# Mutating an antibody Fv against a clostridial sporulation protein

The surface covered by this antibody Fv was a patch of strands and adjoining loops on a sporulation protein from Clostridia, possibly a single domain of it. All structures and binding outcomes described here were computed rather than measured.

Target sequence: MREIVRDTALELELPAYVVYDMPHIELDGDRRILFERHHGILEYNDTRICIAARDTVVCIDGSGLRLCAMNATELSVAGEIESIVFEKRKSGG

Starting design: VH: EVQLVESGGGLVQPGGSLRLSCAASGFTFSKYFMHWVRQAPGKGLEWVGWILAGLGFTNYADSVKGRFTISADTSKNTAYLQMNSLRAEDTAVYYCARGDHSDGLLYALNTPFGYWGQGTLVTVSS VL: DIQMTQSPSSLSASVGDRVTITCRASQDIYDDLAWYQQKPGKAPKLLIYSADSLESGVPSRFSGSGSGTDFTLTISSLQPEDFATYYCQQYDSEPYTFGQGTKVEIK

Folding the sequences together gives this model.
Amino acid sequence: MREIVRDTALELELPAYVVYDMPHIELDGDRRILFERHHGILEYNDTRICIAARDTVVCIDGSGLRLCAMNATELSVAGEIESIVFEKRKSGG
Amino acid sequence: EVQLVESGGGLVQPGGSLRLSCAASGFTFSKYFMHWVRQAPGKGLEWVGWILAGLGFTNYADSVKGRFTISADTSKNTAYLQMNSLRAEDTAVYYCARGDHSDGLLYALNTPFGYWGQGTLVTVSS
Amino acid sequence: DIQMTQSPSSLSASVGDRVTITCRASQDIYDDLAWYQQKPGKAPKLLIYSADSLESGVPSRFSGSGSGTDFTLTISSLQPEDFATYYCQQYDSEPYTFGQGTKVEIK
Repeated sequence: MREIVRDTALELELPAYVVYDMPHIELDGDRRILFERHHGILEYNDTRICIAARDTVVCIDGSGLRLCAMNATELSVAGEIESIVFEKRKSGG
Repeated sequence: EVQLVESGGGLVQPGGSLRLSCAASGFTFSKYFMHWVRQAPGKGLEWVGWILAGLGFTNYADSVKGRFTISADTSKNTAYLQMNSLRAEDTAVYYCARGDHSDGLLYALNTPFGYWGQGTLVTVSS
Repeated sequence: DIQMTQSPSSLSASVGDRVTITCRASQDIYDDLAWYQQKPGKAPKLLIYSADSLESGVPSRFSGSGSGTDFTLTISSLQPEDFATYYCQQYDSEPYTFGQGTKVEIK
């Protein structure tokens, strides 16, 4: 079922992150991240912020990290970003 | 036990202002999204907006954006709804509700509302 | 905005009846669907979350099913305390929206 939906979306030229419910990330150098299609925050401190999406966890490591903006679809992180790691999200908890 | 108690409702003229309070207890207030939901007499439910008290972020329904402001005082475990430029269509019982939870998330948005206050009535009438 | 449409708007039933209420979302909300019960003069009470998960303390005669756009709340054997108005709600994206409600009345 999901496989059919993905193939159809590609033929209609919809962005993959809309169809597959995966995050969209924009970087302004190593100082800011705009994260779209998030489902909340797993971990939050000045050296590590982990952001949940439906099937993915995005962990940001660095220094001086903080959340700058948040709503249901977007959040923005600022600071000195050293790494960004993508992991498969565990359900339940 | 989790408790939410709204207060501050009353009668106000169109164009007037009113501030509602939601006193919270029994949980770590700063870690939860607090929502305002309203219900016009004899009608259904309408989400108004939320605040994440620990970080101060808010969002609003389009129908109230620019007129309503949600704030919180974490030292008092209280959320506030400041309503300005009130209109007759803002007449409703106003509930506060706590967004819930969690798959190990520190901050969880897009959750059901597991706890509700009893509501406070706001009547906007000449 | 995601529109939530409940059916029926009201129904009459007897104690012991099986009651089914449906909710349709105007777009895919996955399983981000809750059901609430509300009695006159009271706040809504969460019954079901994630489309089919029973909230703690809610009787097992309540059940939910569905995913995507079509959802169902079932009361397997209606009890006197179940006469109320029921609302579905999506929490997939803002604005979080509710169905118009289904009033369940005694026949």

Numbering runs sequentially along each chain, without an antibody scheme. Binder residues are marked VH or VL, and unmarked residues belong to the target.

At the start, CDR-H3 formed backbone hydrogen bonds with the strand residue Ile41, while CDR-H2 lay against Tyr44 and the stretch from Leu67 to Asn71. VL Asp32 and VL Asp92 made salt bridges to Arg54. Each step was made on the working design, the best so far, and compared with it.

Step 1. VH tryptophan 50 to glutamate, glycine 104 to glutamine and leucine 105 to alanine, with VL aspartate 32 to glutamine, lowered computed binding. No reliable pose emerged. VH Trp50 had rested on Asn71, VH Leu105 on Leu42, and VL Asp32 had paired with Arg54. Losing nonpolar surface or the charge pair could each have mattered.

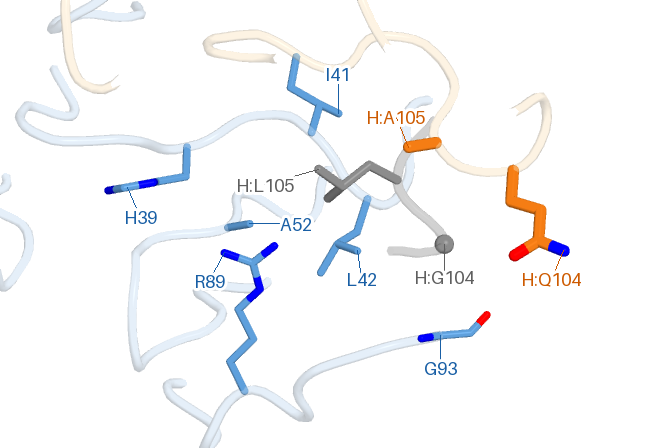
VH leucine 105 to alanine and glycine 104 to glutamine, overlaid on the earlier pose near Ile41 and Leu42, with old side chains gray, new ones orange and target residues blue. These views use one predicted model apiece and draw its polar contacts as dashes; some don't hold up in repeat predictions, and the text doesn't count them.

Step 2. VH leucine 105 to methionine was expected to enhance affinity and entered the working design. The leucine in this CDR-H3 position had packed only against Leu42, whereas methionine also reached Gly40, Ile41 and Ala52. VH Leu106 gained contact with Leu42 and Glu43, although the VL Asp92 salt bridge disappeared. The flexible, unbranched side chain may have helped the loop settle against the strand.

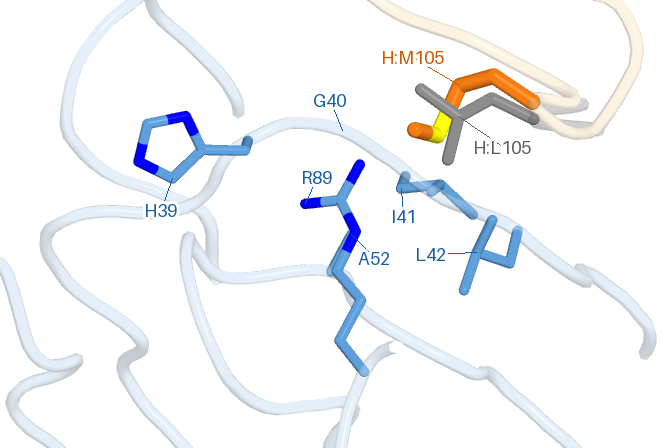
VH leucine 105 to methionine beside Gly40, Ile41, Leu42 and Ala52.

Step 3. VH phenylalanine 33 to alanine and phenylalanine 57 to leucine, with VL tyrosine 30 to glycine and glutamate 94 to tyrosine, were predicted to be severely damaging. These positions had touched Met70, Leu67 through Ala69, Arg54 and Ala72, respectively. The complex could no longer be modelled with confidence, so no single loss could be blamed.

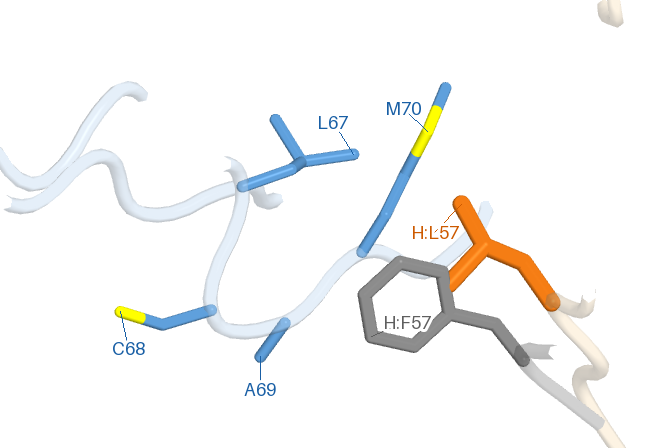
VH phenylalanine 57 to leucine beside Leu67, Cys68, Ala69 and Met70.

Step 4. With VH leucine 109 to proline, computed binding stayed about level, and the mutation was not kept. This CDR-H3 position exchanged Asn71 for His38 and Met70 while holding on to Ala72, apparently an even trade.

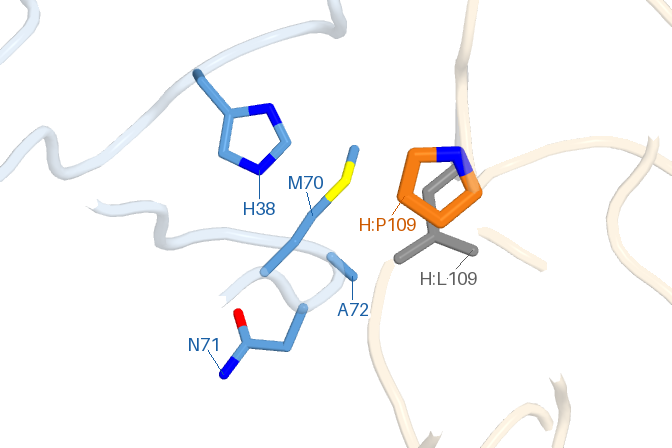
VH leucine 109 to proline among His38, Met70, Asn71 and Ala72.

Step 5. Computed binding went up with VH phenylalanine 33 to alanine and leucine 106 to isoleucine, and both were carried forward. The alanine, in CDR-H1, gave up Met70, which VH Leu52 now touched instead. VH Ile106 kept the backbone hydrogen bond to Ile41 and packed on that residue rather than on Leu42 through Tyr44. Beta-branched side chains suit strand conformations, which may have helped, but neither mutation was tested alone.

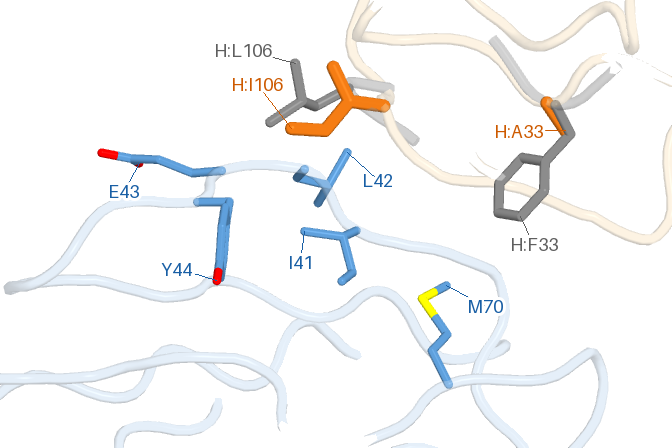
VH leucine 106 to isoleucine and phenylalanine 33 to alanine, with Ile41 through Tyr44 and Met70.

Step 6. VH leucine 52 to glutamine, leucine 55 to asparagine, tyrosine 107 to isoleucine and leucine 109 to alanine were expected to reduce affinity sharply. No dependable pose remained. Between them, the old side chains had covered Ile41, Tyr44, Leu67 and Met70 through Ala72. Smaller or more polar replacements probably suited this largely hydrophobic surface poorly.

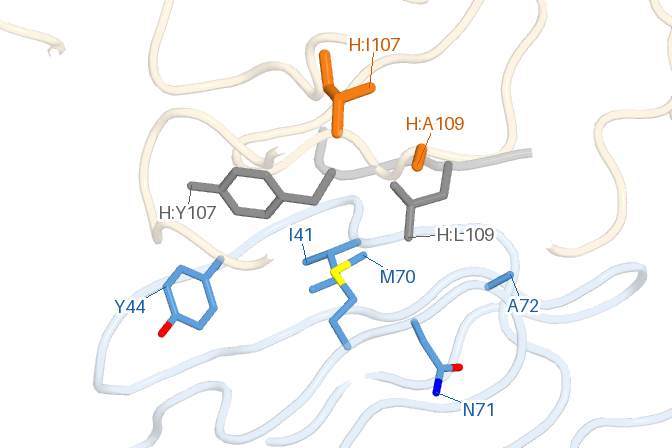
VH tyrosine 107 to isoleucine and leucine 109 to alanine near Ile41, Tyr44, Met70 and Ala72.

Step 7. VH aspartate 103 to glutamate was predicted to be tolerated, without a gain that warranted keeping it. Neither acid made lasting contact with the target, so a slightly longer side chain of the same charge presumably changed little.

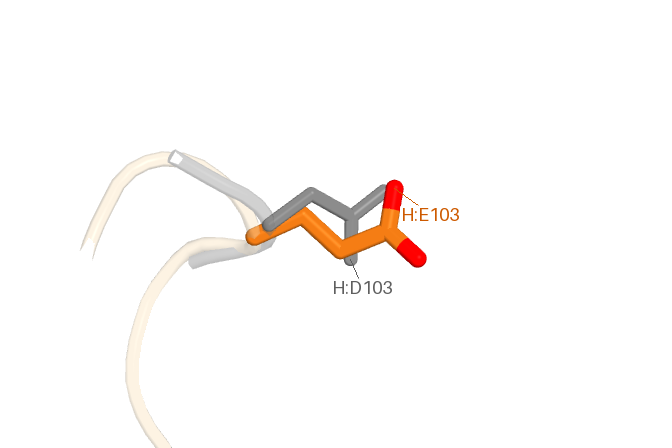
VH aspartate 103 to glutamate, with no target residue close enough to be drawn.

Step 8. VH glycine 104 to serine, isoleucine 106 to valine, tyrosine 107 to histidine and leucine 109 to arginine sent computed binding far down, leaving the pose uncertain. VH Tyr107 had spanned Ile41, Tyr44 and Met70, and VH Leu109 had lain against Asn71 and Ala72. A smaller polar ring and a positive charge may have fitted badly there, though the other mutations could have contributed.

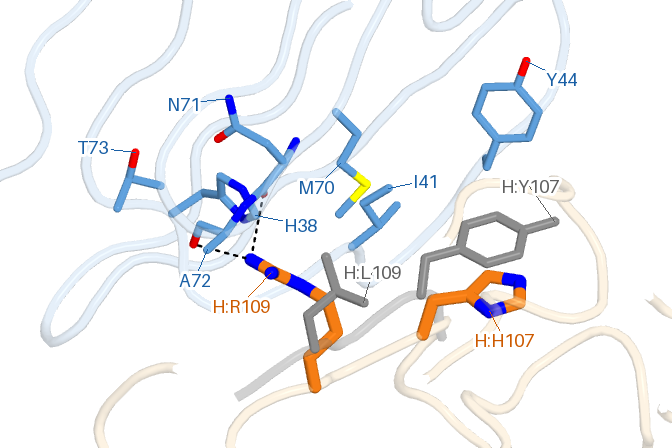
VH leucine 109 to arginine and tyrosine 107 to histidine near His38, Ile41, Tyr44 and Met70.

Step 9. VH leucine 109 to proline together with VL aspartate 31 to asparagine was predicted to be highly damaging. Proline again traded Asn71 for His38 and Met70, and VL Asn31, in CDR-L1, made a new hydrogen bond to Arg54. VH Leu55 lost Leu67, but the contacts did not explain so large a drop.

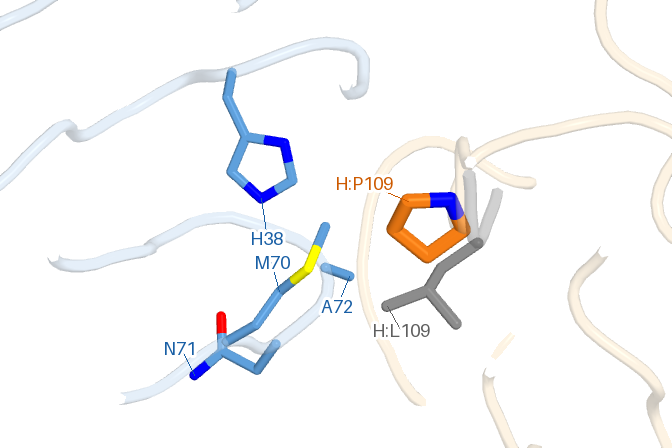
VH leucine 109 to proline with His38, Met70, Asn71 and Ala72.

Step 10. On its own, VH leucine 109 to proline was now expected to reduce affinity. It touched His38 and Ala72 but not Asn71 or Met70, and VH Leu55 again left Leu67, although VH Asn110 gained a hydrogen bond to the Ala72 backbone. The same mutation had been neutral in step 4, so its effect seemed to depend on the surrounding sequence.

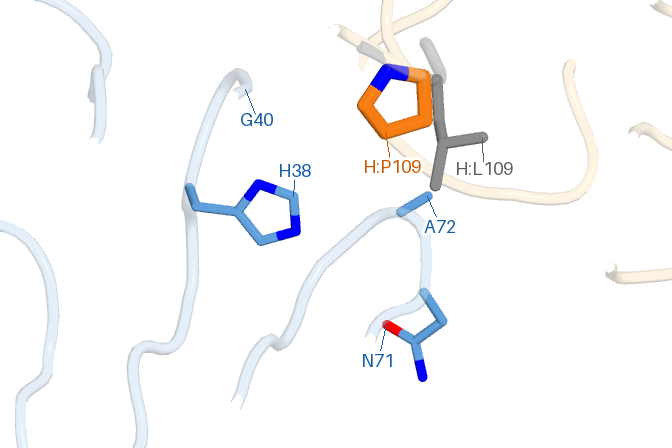
VH leucine 109 to proline near His38, Gly40, Asn71 and Ala72.

Step 11. Computed binding fell steeply with VH leucine 109 to proline plus VL aspartate 52 to serine. The proline lay against His38, Met70 and Ala72, while neither residue at VL 52, in CDR-L2, steadily touched the target. The contacts left the extra loss unexplained.

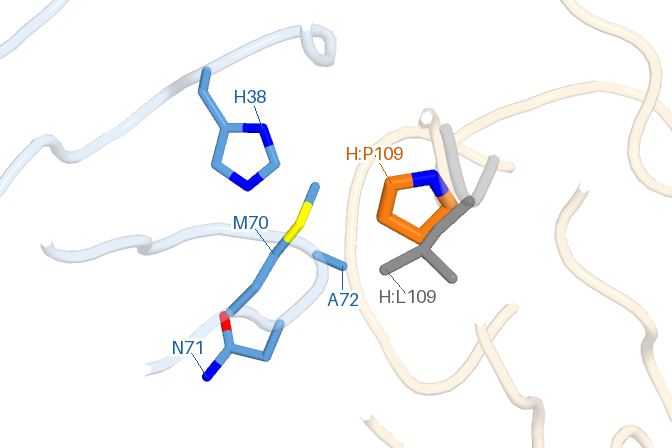
VH leucine 109 to proline beside His38, Met70, Asn71 and Ala72.

Step 12. VH phenylalanine 57 to methionine was expected to reduce affinity greatly. The ring, in CDR-H2, had covered Leu67 through Met70. Methionine missed Cys68, the pose shifted, VH Trp50 lost Asn71 and VH Tyr107 lost Met70. This single mutation suggested that a flat, rigid ring steadied the binder on the strand in a way that a flexible hydrophobic chain could not.

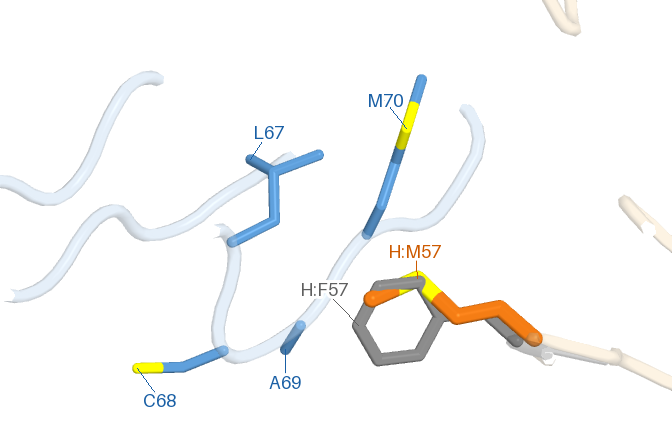
VH phenylalanine 57 to methionine against Leu67, Cys68, Ala69 and Met70.

Step 13. VH methionine 105 to glycine and VL glutamate 94 to serine were predicted to be very damaging, and no credible pose was found. The methionine had covered Gly40 and Leu42, and the glutamate had touched Ala72. Glycine removes a side chain and loosens the backbone, a plausible cause that could not be separated from the VL mutation.

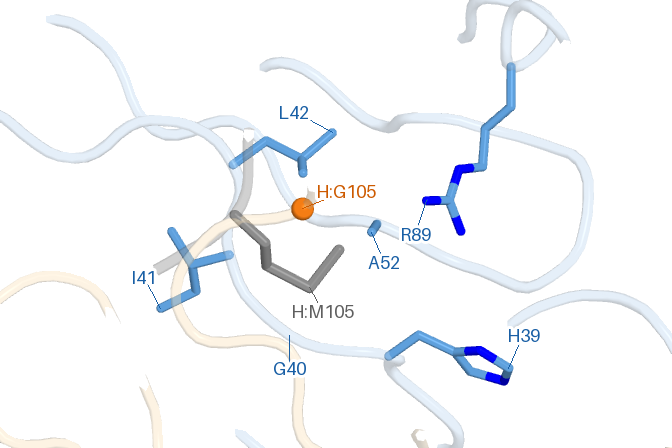
VH methionine 105 to glycine near Gly40, Ile41, Leu42 and Ala52.

Step 14. VH leucine 109 to proline and threonine 111 to histidine, with VL aspartate 31 to asparagine and tyrosine 96 to phenylalanine, were predicted to be advantageous, and all joined the working design. The proline moved from Asn71 and Ala72 to His38 and Met70, and VH Asn110 hydrogen-bonded to the His38 backbone. VH His111 grazed His39, and VL Asn31 grazed Arg54. VL Phe96, lacking the hydroxyl, packed against Ala72, which tyrosine had only brushed. Only VH His111 and VL Phe96 distinguished this variant from step 9, so one or both apparently made the difference.

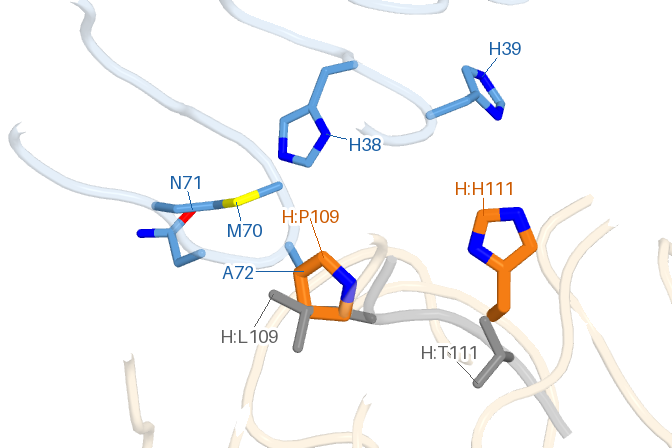
VH leucine 109 to proline and threonine 111 to histidine near His38, His39, Met70 and Ala72.

Step 15. VH methionine 105 to valine left computed binding essentially unchanged, and methionine stayed. It had touched His39 through Leu42 and Ala52, whereas valine kept only Gly40. Broad contact here seemed dispensable in this background, so reach alone was an incomplete explanation for step 2.

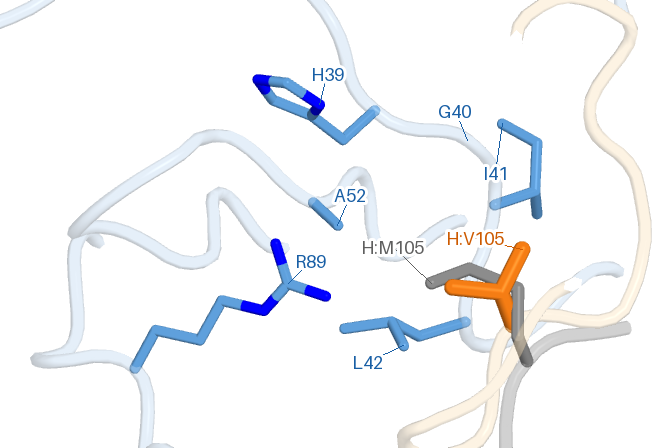
VH methionine 105 to valine beside His39, Gly40, Ile41, Leu42 and Ala52.

Step 16. VH histidine 101 to asparagine and aspartate 103 to glutamate were predicted to be tolerated but were not adopted. Neither original residue held the target, and of the new ones only the glutamate brushed Leu42 and Gly93. Some neighbouring packing on Leu42 and Met70 lapsed at little apparent cost.

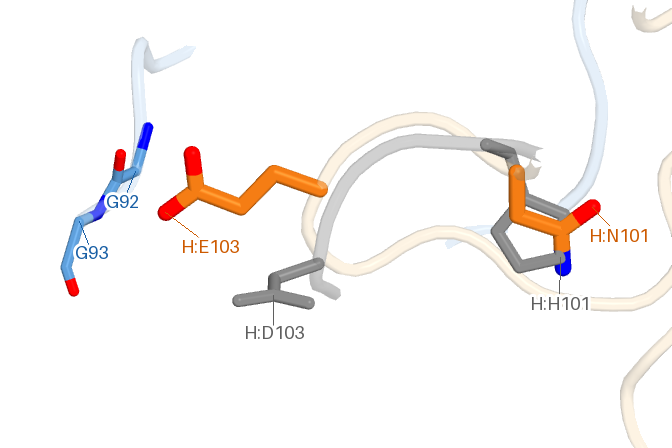
VH aspartate 103 to glutamate and histidine 101 to asparagine, with Gly92 and Gly93.

Step 17. Computed binding dropped heavily with VH isoleucine 106 to alanine and VL tyrosine 30 to proline. The isoleucine had hydrogen-bonded to the Ile41 backbone and packed along Ile41 through Tyr44, but alanine only skimmed His39 and Ile41. VH Met105 also lost much of its packing. At VL 30, proline kept Tyr20 and gained Tyr17 but lost Asp21 and Arg37. Either mutation could have been responsible.

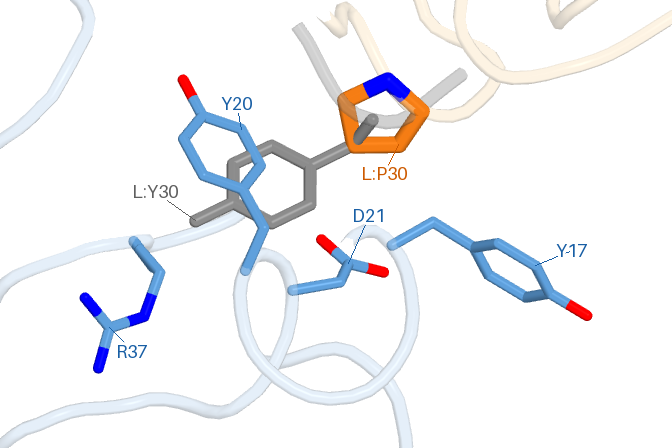
VL tyrosine 30 to proline near Tyr17, Tyr20, Asp21 and Arg37.

The best design overall came from step 14 and combined the mutations of steps 2, 5 and 14. Its computed binding was far above that of the start, with moderate confidence in the modelled interface.

Final design: VH: EVQLVESGGGLVQPGGSLRLSCAASGFTFSKYAMHWVRQAPGKGLEWVGWILAGLGFTNYADSVKGRFTISADTSKNTAYLQMNSLRAEDTAVYYCARGDHSDGMIYAPNHPFGYWGQGTLVTVSS VL: DIQMTQSPSSLSASVGDRVTITCRASQDIYNDLAWYQQKPGKAPKLLIYSADSLESGVPSRFSGSGSGTDFTLTISSLQPEDFATYYCQQYDSEPFTFGQGTKVEIK

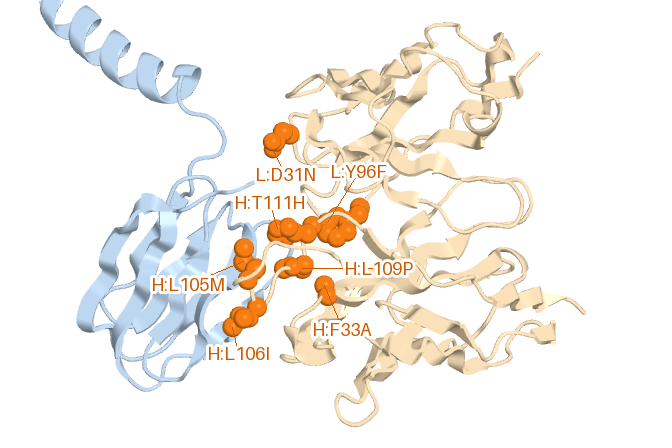
The final complex, with the target pale blue, the binder pale orange and side chains that differ from the start as orange spheres.

On this target, the predictions favored backbone pairing with Ile41 through VH 106 and 107, flanked by hydrophobic packing: methionine or valine at VH 105, isoleucine at VH 106 and tyrosine at VH 107. The clearest side-chain preference was for the aromatic ring of VH Phe57 over Leu67 through Met70, with VH Trp50, VH Leu52 and VH Leu55 packing around it. VL Phe96, VL Glu94 and VH Asn110 met Ala72, and VL Tyr30 covered Tyr20, Asp21 and Arg37. The starting salt bridges to Arg54 were absent from the final interface, and VH 101 and 103 accepted modest changes.

The predictions argued against trading the VH 57 ring for a flexible chain, and against proline at VH 109 without the accompanying mutations of step 14. They also disfavored stripping down the hydrophobic contact residues or making them polar, although that evidence came from combined mutations.